Student: The target is a glyoxalase/bleomycin resistance/dioxygenase family protein from Zooshikella.

Target sequence: MNQPDFSLHHVALTCRNLEKQQQFYEKLGFNLQRRYSDAHCSIIHMLLGSFCLEMFVFTESASPILEPKPLAQHLKQPGWQHIALKVSDLLAAREWFINEHGLIPSEIQQGRTGIQYFFIQDPEENYVEIIQA

Starting minibinder: QTLKEILEEGKKLVKEGKLSEETAEKFKKLIHKNAKGELTRKERKAFQEAHQEIRKKIKEAENQ

Modelled complex:
Amino acid sequence: MNQPDFSLHHVALTCRNLEKQQQFYEKLGFNLQRRYSDAHCSIIHMLLGSFCLEMFVFTESASPILEPKPLAQHLKQPGWQHIALKVSDLLAAREWFINEHGLIPSEIQQGRTGIQYFFIQDPEENYVEIIQA
Amino acid sequence: QTLKEILEEGKKLVKEGKLSEETAEKFKKLIHKNAKGELTRKERKAFQEAHQEIRKKIKEAENQ
């Protein structure tokens, strides 16, 4: 049986402000790999290790902005949820967000699979999960 | 510094007249809603603003 040789390449987001998104993810250790622009859109690729985040801004606004739901409600909504980033020390990471970046993370929770986690929001108000391996 | 520790520093500043009681009470209330994952967008913004105000006052007090 000849399954195609799939591998992970990227996850994509459409954004309103690429500069703020780039600055935020750079603080998390992502590095800008590629930039593209034409009359219709701008695109950036940002890498953290082998993980690629592809972000778009379109010249024409397409839709009204939807307000993000509270975290508890968001987590129950079917669909693509969030990306997760791993750290070695979850408590230290949570304090780092609070003290060095002025963010308000969710409380640390123990997941049903035994993974500890909390959530932050990026500048586009997407939820980003931080976990401890 | 945890959010609860920041709140306790804020309460000390309230007693010293360096932070409004209103800001400290707002921060305390929003810590509780944050723990439940129930903050609305408006409440998250208010929480961030209160957090920033308290952090600013703590830093000012440390520089005295």

Tutor: All structures and binding outcomes here are computed predictions, not laboratory measurements.

Student: What happens when the binder's histidine 51, in helix 3, changes to asparagine?

Tutor: Predicted affinity is lower. Neither version settles into a reliable position on the target, so contacts cannot explain the drop. The starting design remains the parent sequence.

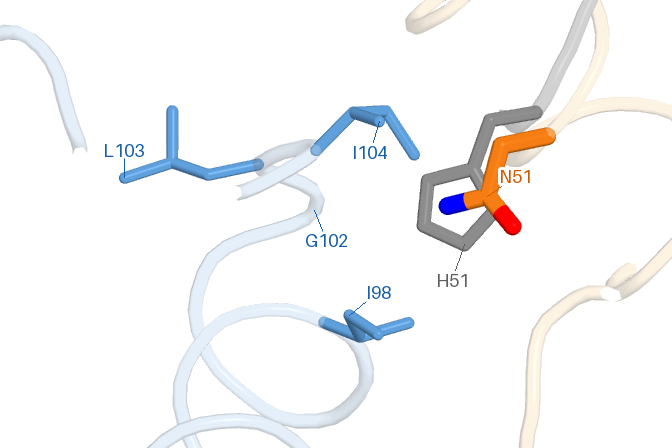
Histidine 51 to asparagine near target Ile98, Gly102, Leu103 and Ile104, with the old side chain gray, the new one orange and target residues blue. Here and below, any dashes link polar atoms that lie close in one sampled model; only those that persist from model to model count as bonds in the text.

Student: And its neighbor, glutamine 52 to arginine?

Tutor: That is predicted to be harmless, but no gain. The parent's placement is uncertain and Arg52 finds no consistent partner, so Gln52 stays.

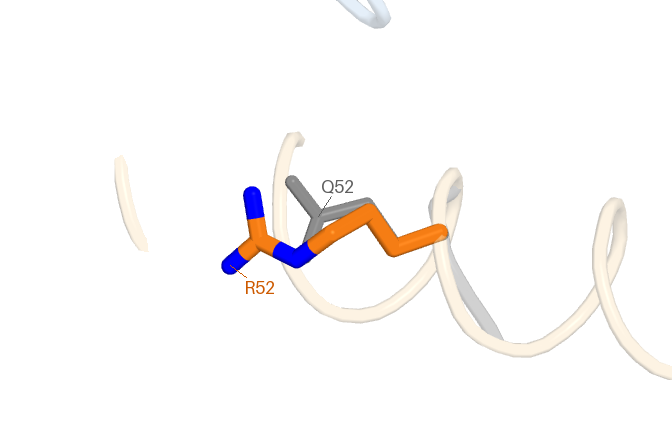
Glutamine 52 to arginine, with no target residue close enough to draw.

Student: What about glutamine 1 to methionine together with glutamine 48 to valine?

Tutor: The pair is predicted to stabilize the complex and is carried forward. A defined binding arrangement now emerges. Met1, at the binder's tip, hydrogen-bonds through its backbone to target Asn99, while Val48 in helix 3 grazes target Gly102 and Ile104. Less polar side chains may suit this surface, but neither edit can be credited alone.

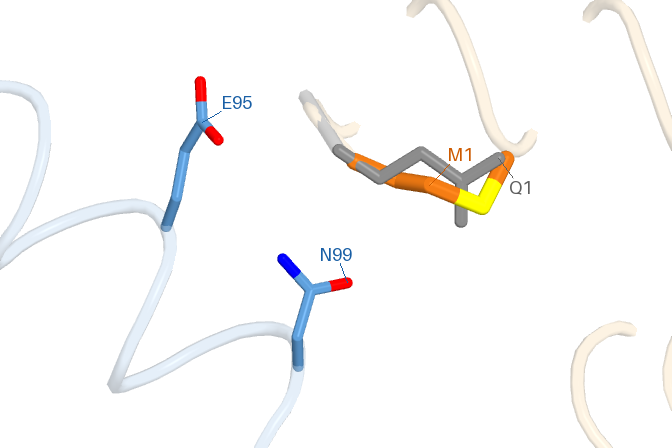
Glutamine 1 to methionine, beside target Glu95 and Asn99.

Student: How does histidine 51 to asparagine fare in this parent sequence?

Tutor: It is expected to hurt, so His51 stays. The histidine rests against target Ile98, Gly102 and Ile104, and with asparagine the placement becomes uncertain. The smaller amide probably cannot cover this patch as the ring does.

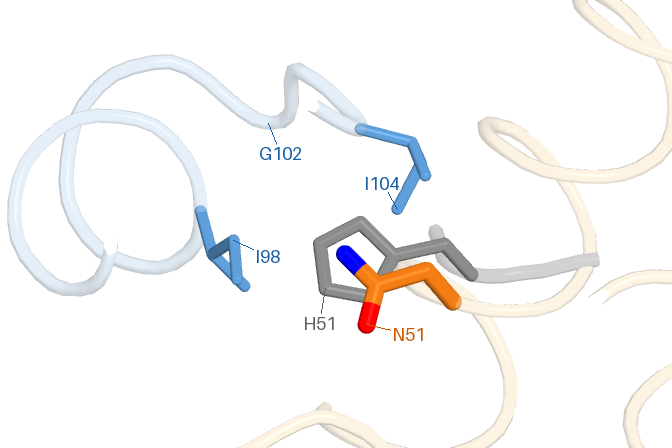
Histidine 51 to asparagine, facing target Ile98, Gly102 and Ile104.

Student: What does lysine 42 to glutamate do?

Tutor: Predicted affinity is about the same, and the edit is not kept. Neither side chain at this helix 3 position consistently reaches the target, which may be why reversing the charge matters little. Binder Thr2 loses its packing on target Glu95 at no evident cost.

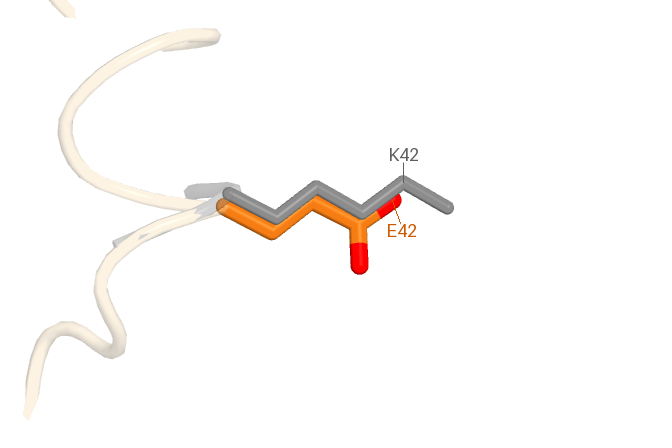
Lysine 42 to glutamate, with no target residue within drawing range.

Student: Suppose alanine 35 becomes methionine and arginine 55 becomes leucine.

Tutor: Together they are predicted to destabilize the complex greatly, and both are dropped. In the parent, Ala35 in helix 2 brushes target Glu107 and Gln109, while Arg55 in helix 3 packs against and hydrogen-bonds to target Asn99. The mutant has no dependable placement. Crowding by methionine or loss of that bond could be responsible.

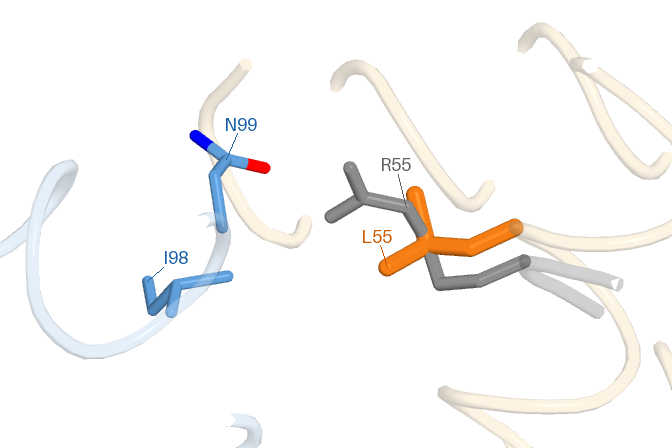
Arginine 55 to leucine, near target Ile98 and Asn99.

Student: What about leucine 3 to methionine, in helix 1?

Tutor: Predicted affinity is far lower, so Leu3 stays. It lies against target Ile98 and Ile104, whereas the mutant cannot be placed with confidence. Both side chains are hydrophobic, which suggests that leucine's branched shape matters.

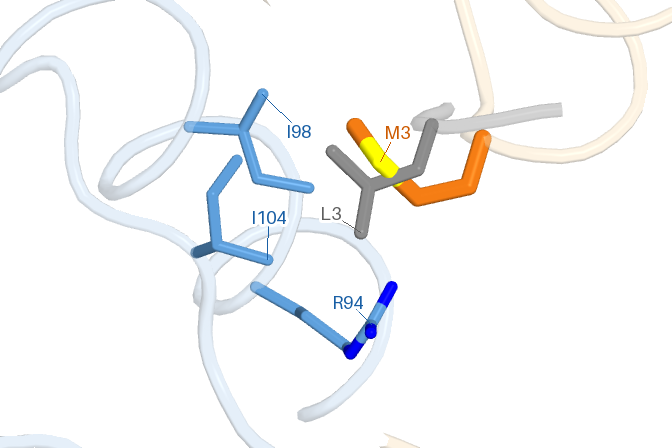
Leucine 3 to methionine, among target Arg94, Ile98 and Ile104.

Student: And methionine 1 to isoleucine with leucine 3 to arginine?

Tutor: This mutant is predicted to be harmful and is set aside. Met1's backbone bond to target Asn99 and Leu3's packing give way to an uncertain arrangement. A charge against the target's isoleucines is a plausible cause, though Ile1 may contribute.

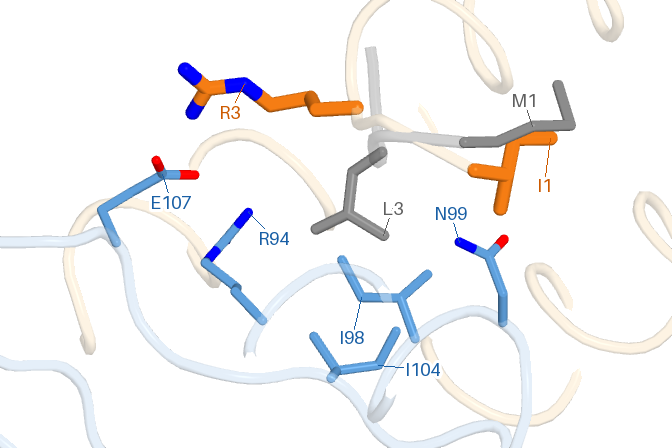
Methionine 1 to isoleucine and leucine 3 to arginine, overlaid on the parent's pose near target Arg94, Ile98, Asn99, Ile104 and Glu107.

Student: How about phenylalanine 47 to arginine, in helix 3?

Tutor: It is expected to hurt badly, and the parent is unchanged. Phe47 presses on target Ile104, but with arginine no clear binding position remains. This greasy spot probably tolerates a long, charged side chain poorly.

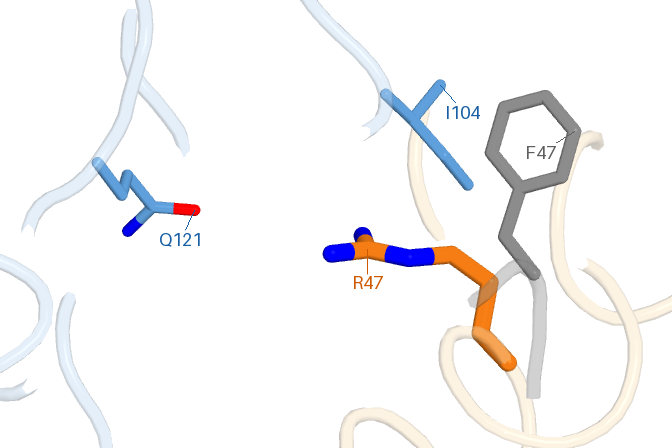
Phenylalanine 47 to arginine, near target Ile104 and Gln121.

Student: What comes of glycine 37 to asparagine, in the loop after helix 2?

Tutor: Predicted affinity is higher, and Asn37 joins the parent sequence. Gly37 already forms backbone-to-backbone hydrogen bonds with target Leu71 and Ala72. Asparagine keeps them and also packs against those residues. It readily adopts turn shapes typical of glycine, so it may add contact without straining the loop.

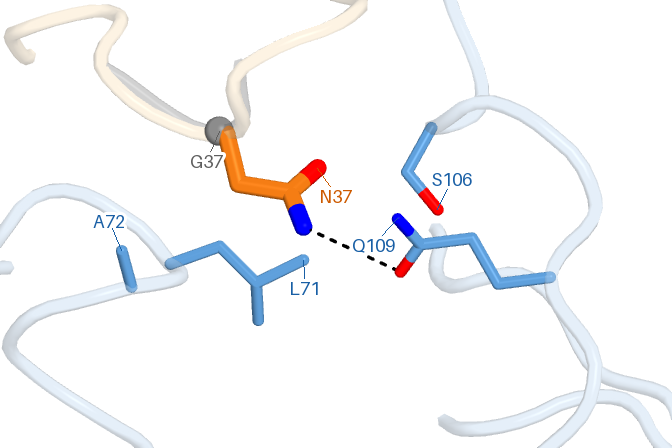
Glycine 37 to asparagine, with target Leu71, Ala72, Ser106 and Gln109.

Student: And phenylalanine 47 to alanine?

Tutor: That is predicted to be helpful and is kept. Ala47 still touches target Ile104, which binder Phe27 and Asn34 now reach too, and binder Thr40 meets target Pro68. Meanwhile, Asn37 loses its backbone bonds and its packing on target Leu71. Removing the ring may let the helices settle around Ile104 while keeping the spot nonpolar, unlike arginine.

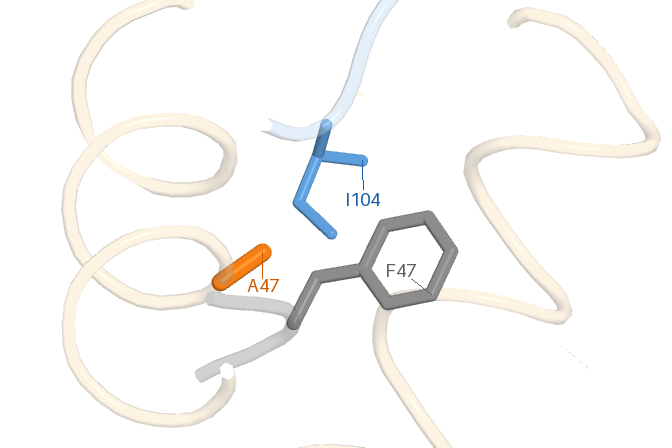
Phenylalanine 47 to alanine, beside target Ile104.

Student: What does glutamine 52 to arginine do in the current parent?

Tutor: Here it is expected to help, and it is carried forward. Both side chains hydrogen-bond to the backbone of target His101 and lie against Gly102, so local contacts do not explain the gain. Elsewhere, Asn37 recovers its lost contacts, while binder Thr40 leaves target Pro68 and Lys69, and binder Arg41 loses a backbone bond to target Gln121. The edit's value seems to depend on the surrounding interface.

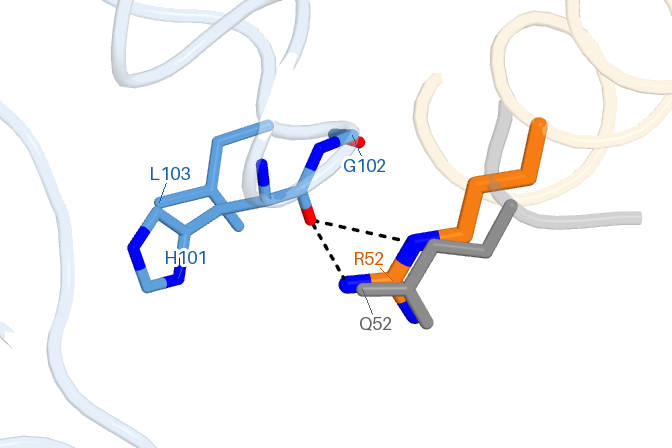
Glutamine 52 to arginine, by target His101, Gly102 and Leu103.

Student: What about lysine 45 to arginine, also in helix 3?

Tutor: A large loss of affinity is predicted, so Lys45 stays. It only skims target Glu125, yet the mutant has no reliable placement despite keeping the charge. So light a contact does not explain the loss.

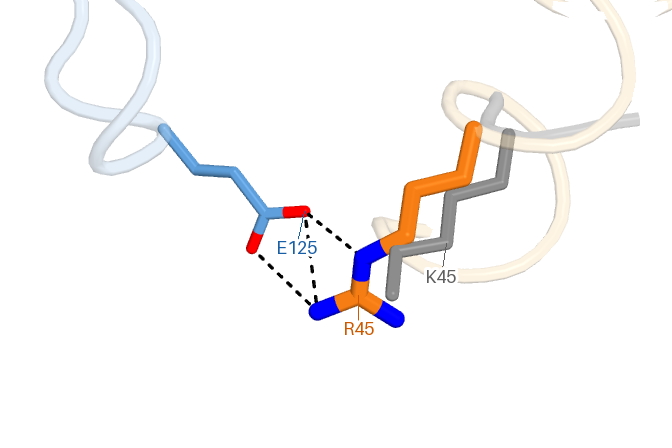
Lysine 45 to arginine, near target Glu125.

Student: And glutamate 21 to lysine, in helix 2?

Tutor: It is predicted to be neutral and is not kept. Neither residue makes lasting contact with the target, so the charge here probably matters little.

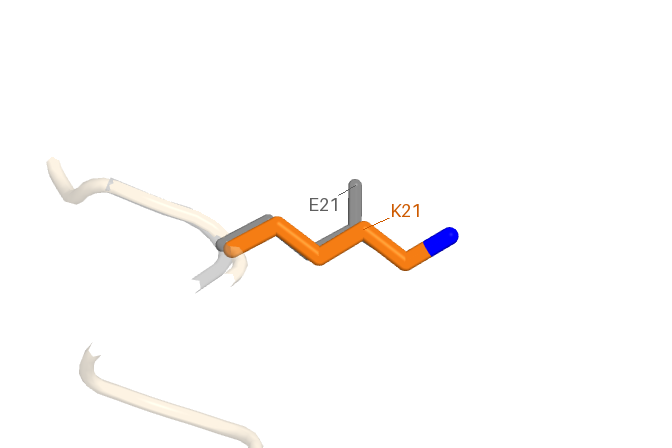
Glutamate 21 to lysine, with no target residue near enough to show.

Student: How does isoleucine 31 to leucine fare alongside arginine 55 to leucine?

Tutor: The combination is predicted to stabilize the complex, and both edits are kept. Ile31 in helix 2 has no consistent target contact, whereas Leu31 reaches target Ile104. Leu55 trades arginine's packing and hydrogen bond at target Asn99 for light contact with Ile98, Asn99 and Gly102. Better coverage of Ile104 may drive the gain, though neither edit is isolated. Arg55 appears dispensable here, which casts suspicion on Met35 in the earlier pair.

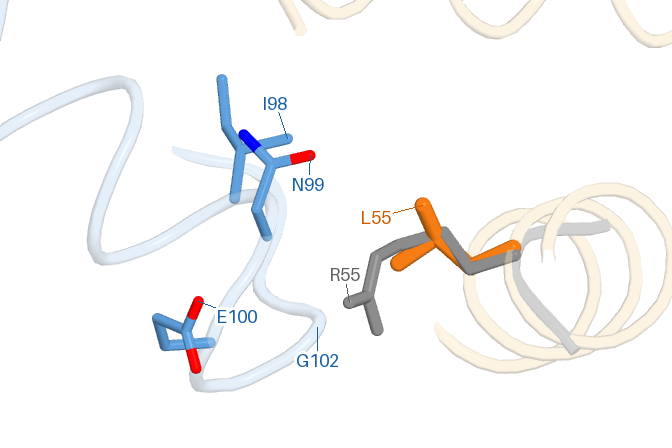
Arginine 55 to leucine, near target Ile98, Asn99, Glu100 and Gly102.

Student: What happens with leucine 3 to alanine?

Tutor: Predicted affinity falls steeply, so Leu3 remains. Alanine only brushes target Ile98 and no longer reaches Ile104. Binder Asn34 also loses target Ile104, Arg44 loses its packing on target Gln121, and His51 loses its bond to the target's Ile98 backbone. Leucine seems to brace the wider interface with a fit that the other side chains tried cannot match.

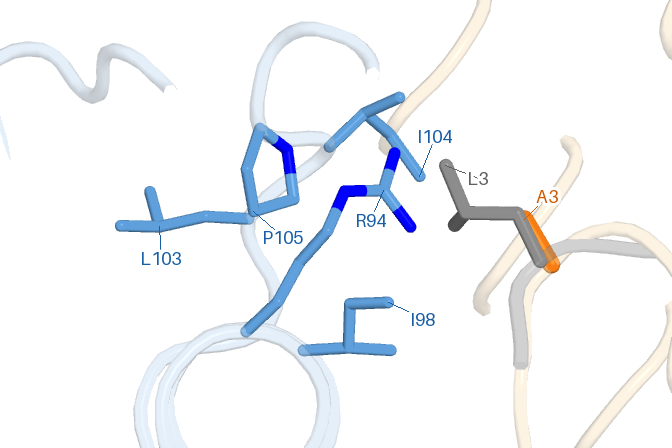
Leucine 3 to alanine, among target Arg94, Ile98, Leu103, Ile104 and Pro105.

Student: And arginine 44 to threonine, in helix 3?

Tutor: It is predicted to be very harmful, and Arg44 stays. Arginine hydrogen-bonds to the backbone of target Ile104 and packs against Gln121. Threonine keeps only a faint touch on Gln121 and is probably too short to make the bond.

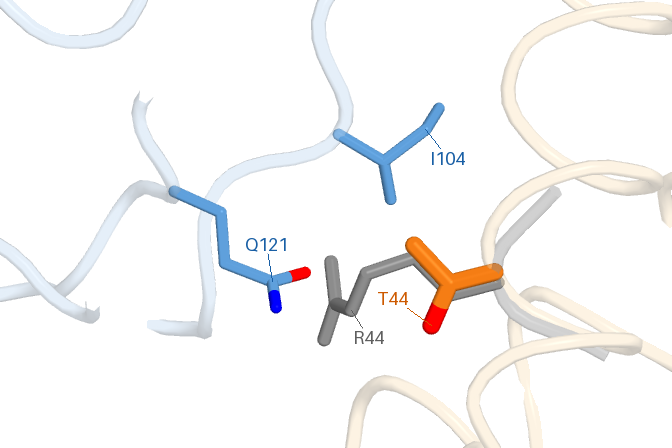
Arginine 44 to threonine, near target Ile104 and Gln121.

Student: Which design is best overall?

Tutor: The mutant that introduces Leu31 and Leu55, and also carries Met1, Asn37, Ala47, Val48 and Arg52. Its predicted affinity is far higher than the starting design's, and its interface is modelled confidently.

Final sequence: MTLKEILEEGKKLVKEGKLSEETAEKFKKLLHKNAKNELTRKERKAAVEAHREILKKIKEAENQ

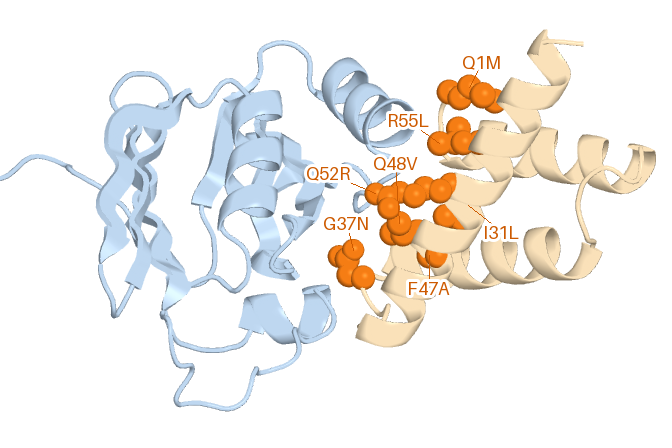
The final complex, with the target pale blue, the binder pale orange and side chains that differ from the start as orange spheres.

Student: So what does this target want from a binder?

Tutor: The predictions favor nonpolar cover for target Ile104, from binder Leu3, Phe27 and Leu31, with Leu3 also against Ile98 and a small alanine at position 47. Around that center, they favor polar side chains that reach the target's backbone: His51 to Ile98 and Leu103, Arg44 to Ile104, Arg52 to His101 and Gly102, and Asn34 to Pro105.

At the edges, the binder's Met1 backbone bonds to target Asn99, and Asn37 holds target Leu71 and Ala72. Binder Arg41 forms salt bridges with target Glu67 and Glu125, despite the target's like-charged Arg16 nearby.

The predictions disfavor replacing the binder's Leu3, shortening Arg44 or His51, and putting arginine at 45 or 47. Reversing the charge at 21 or 42, away from the interface, is expected to gain nothing.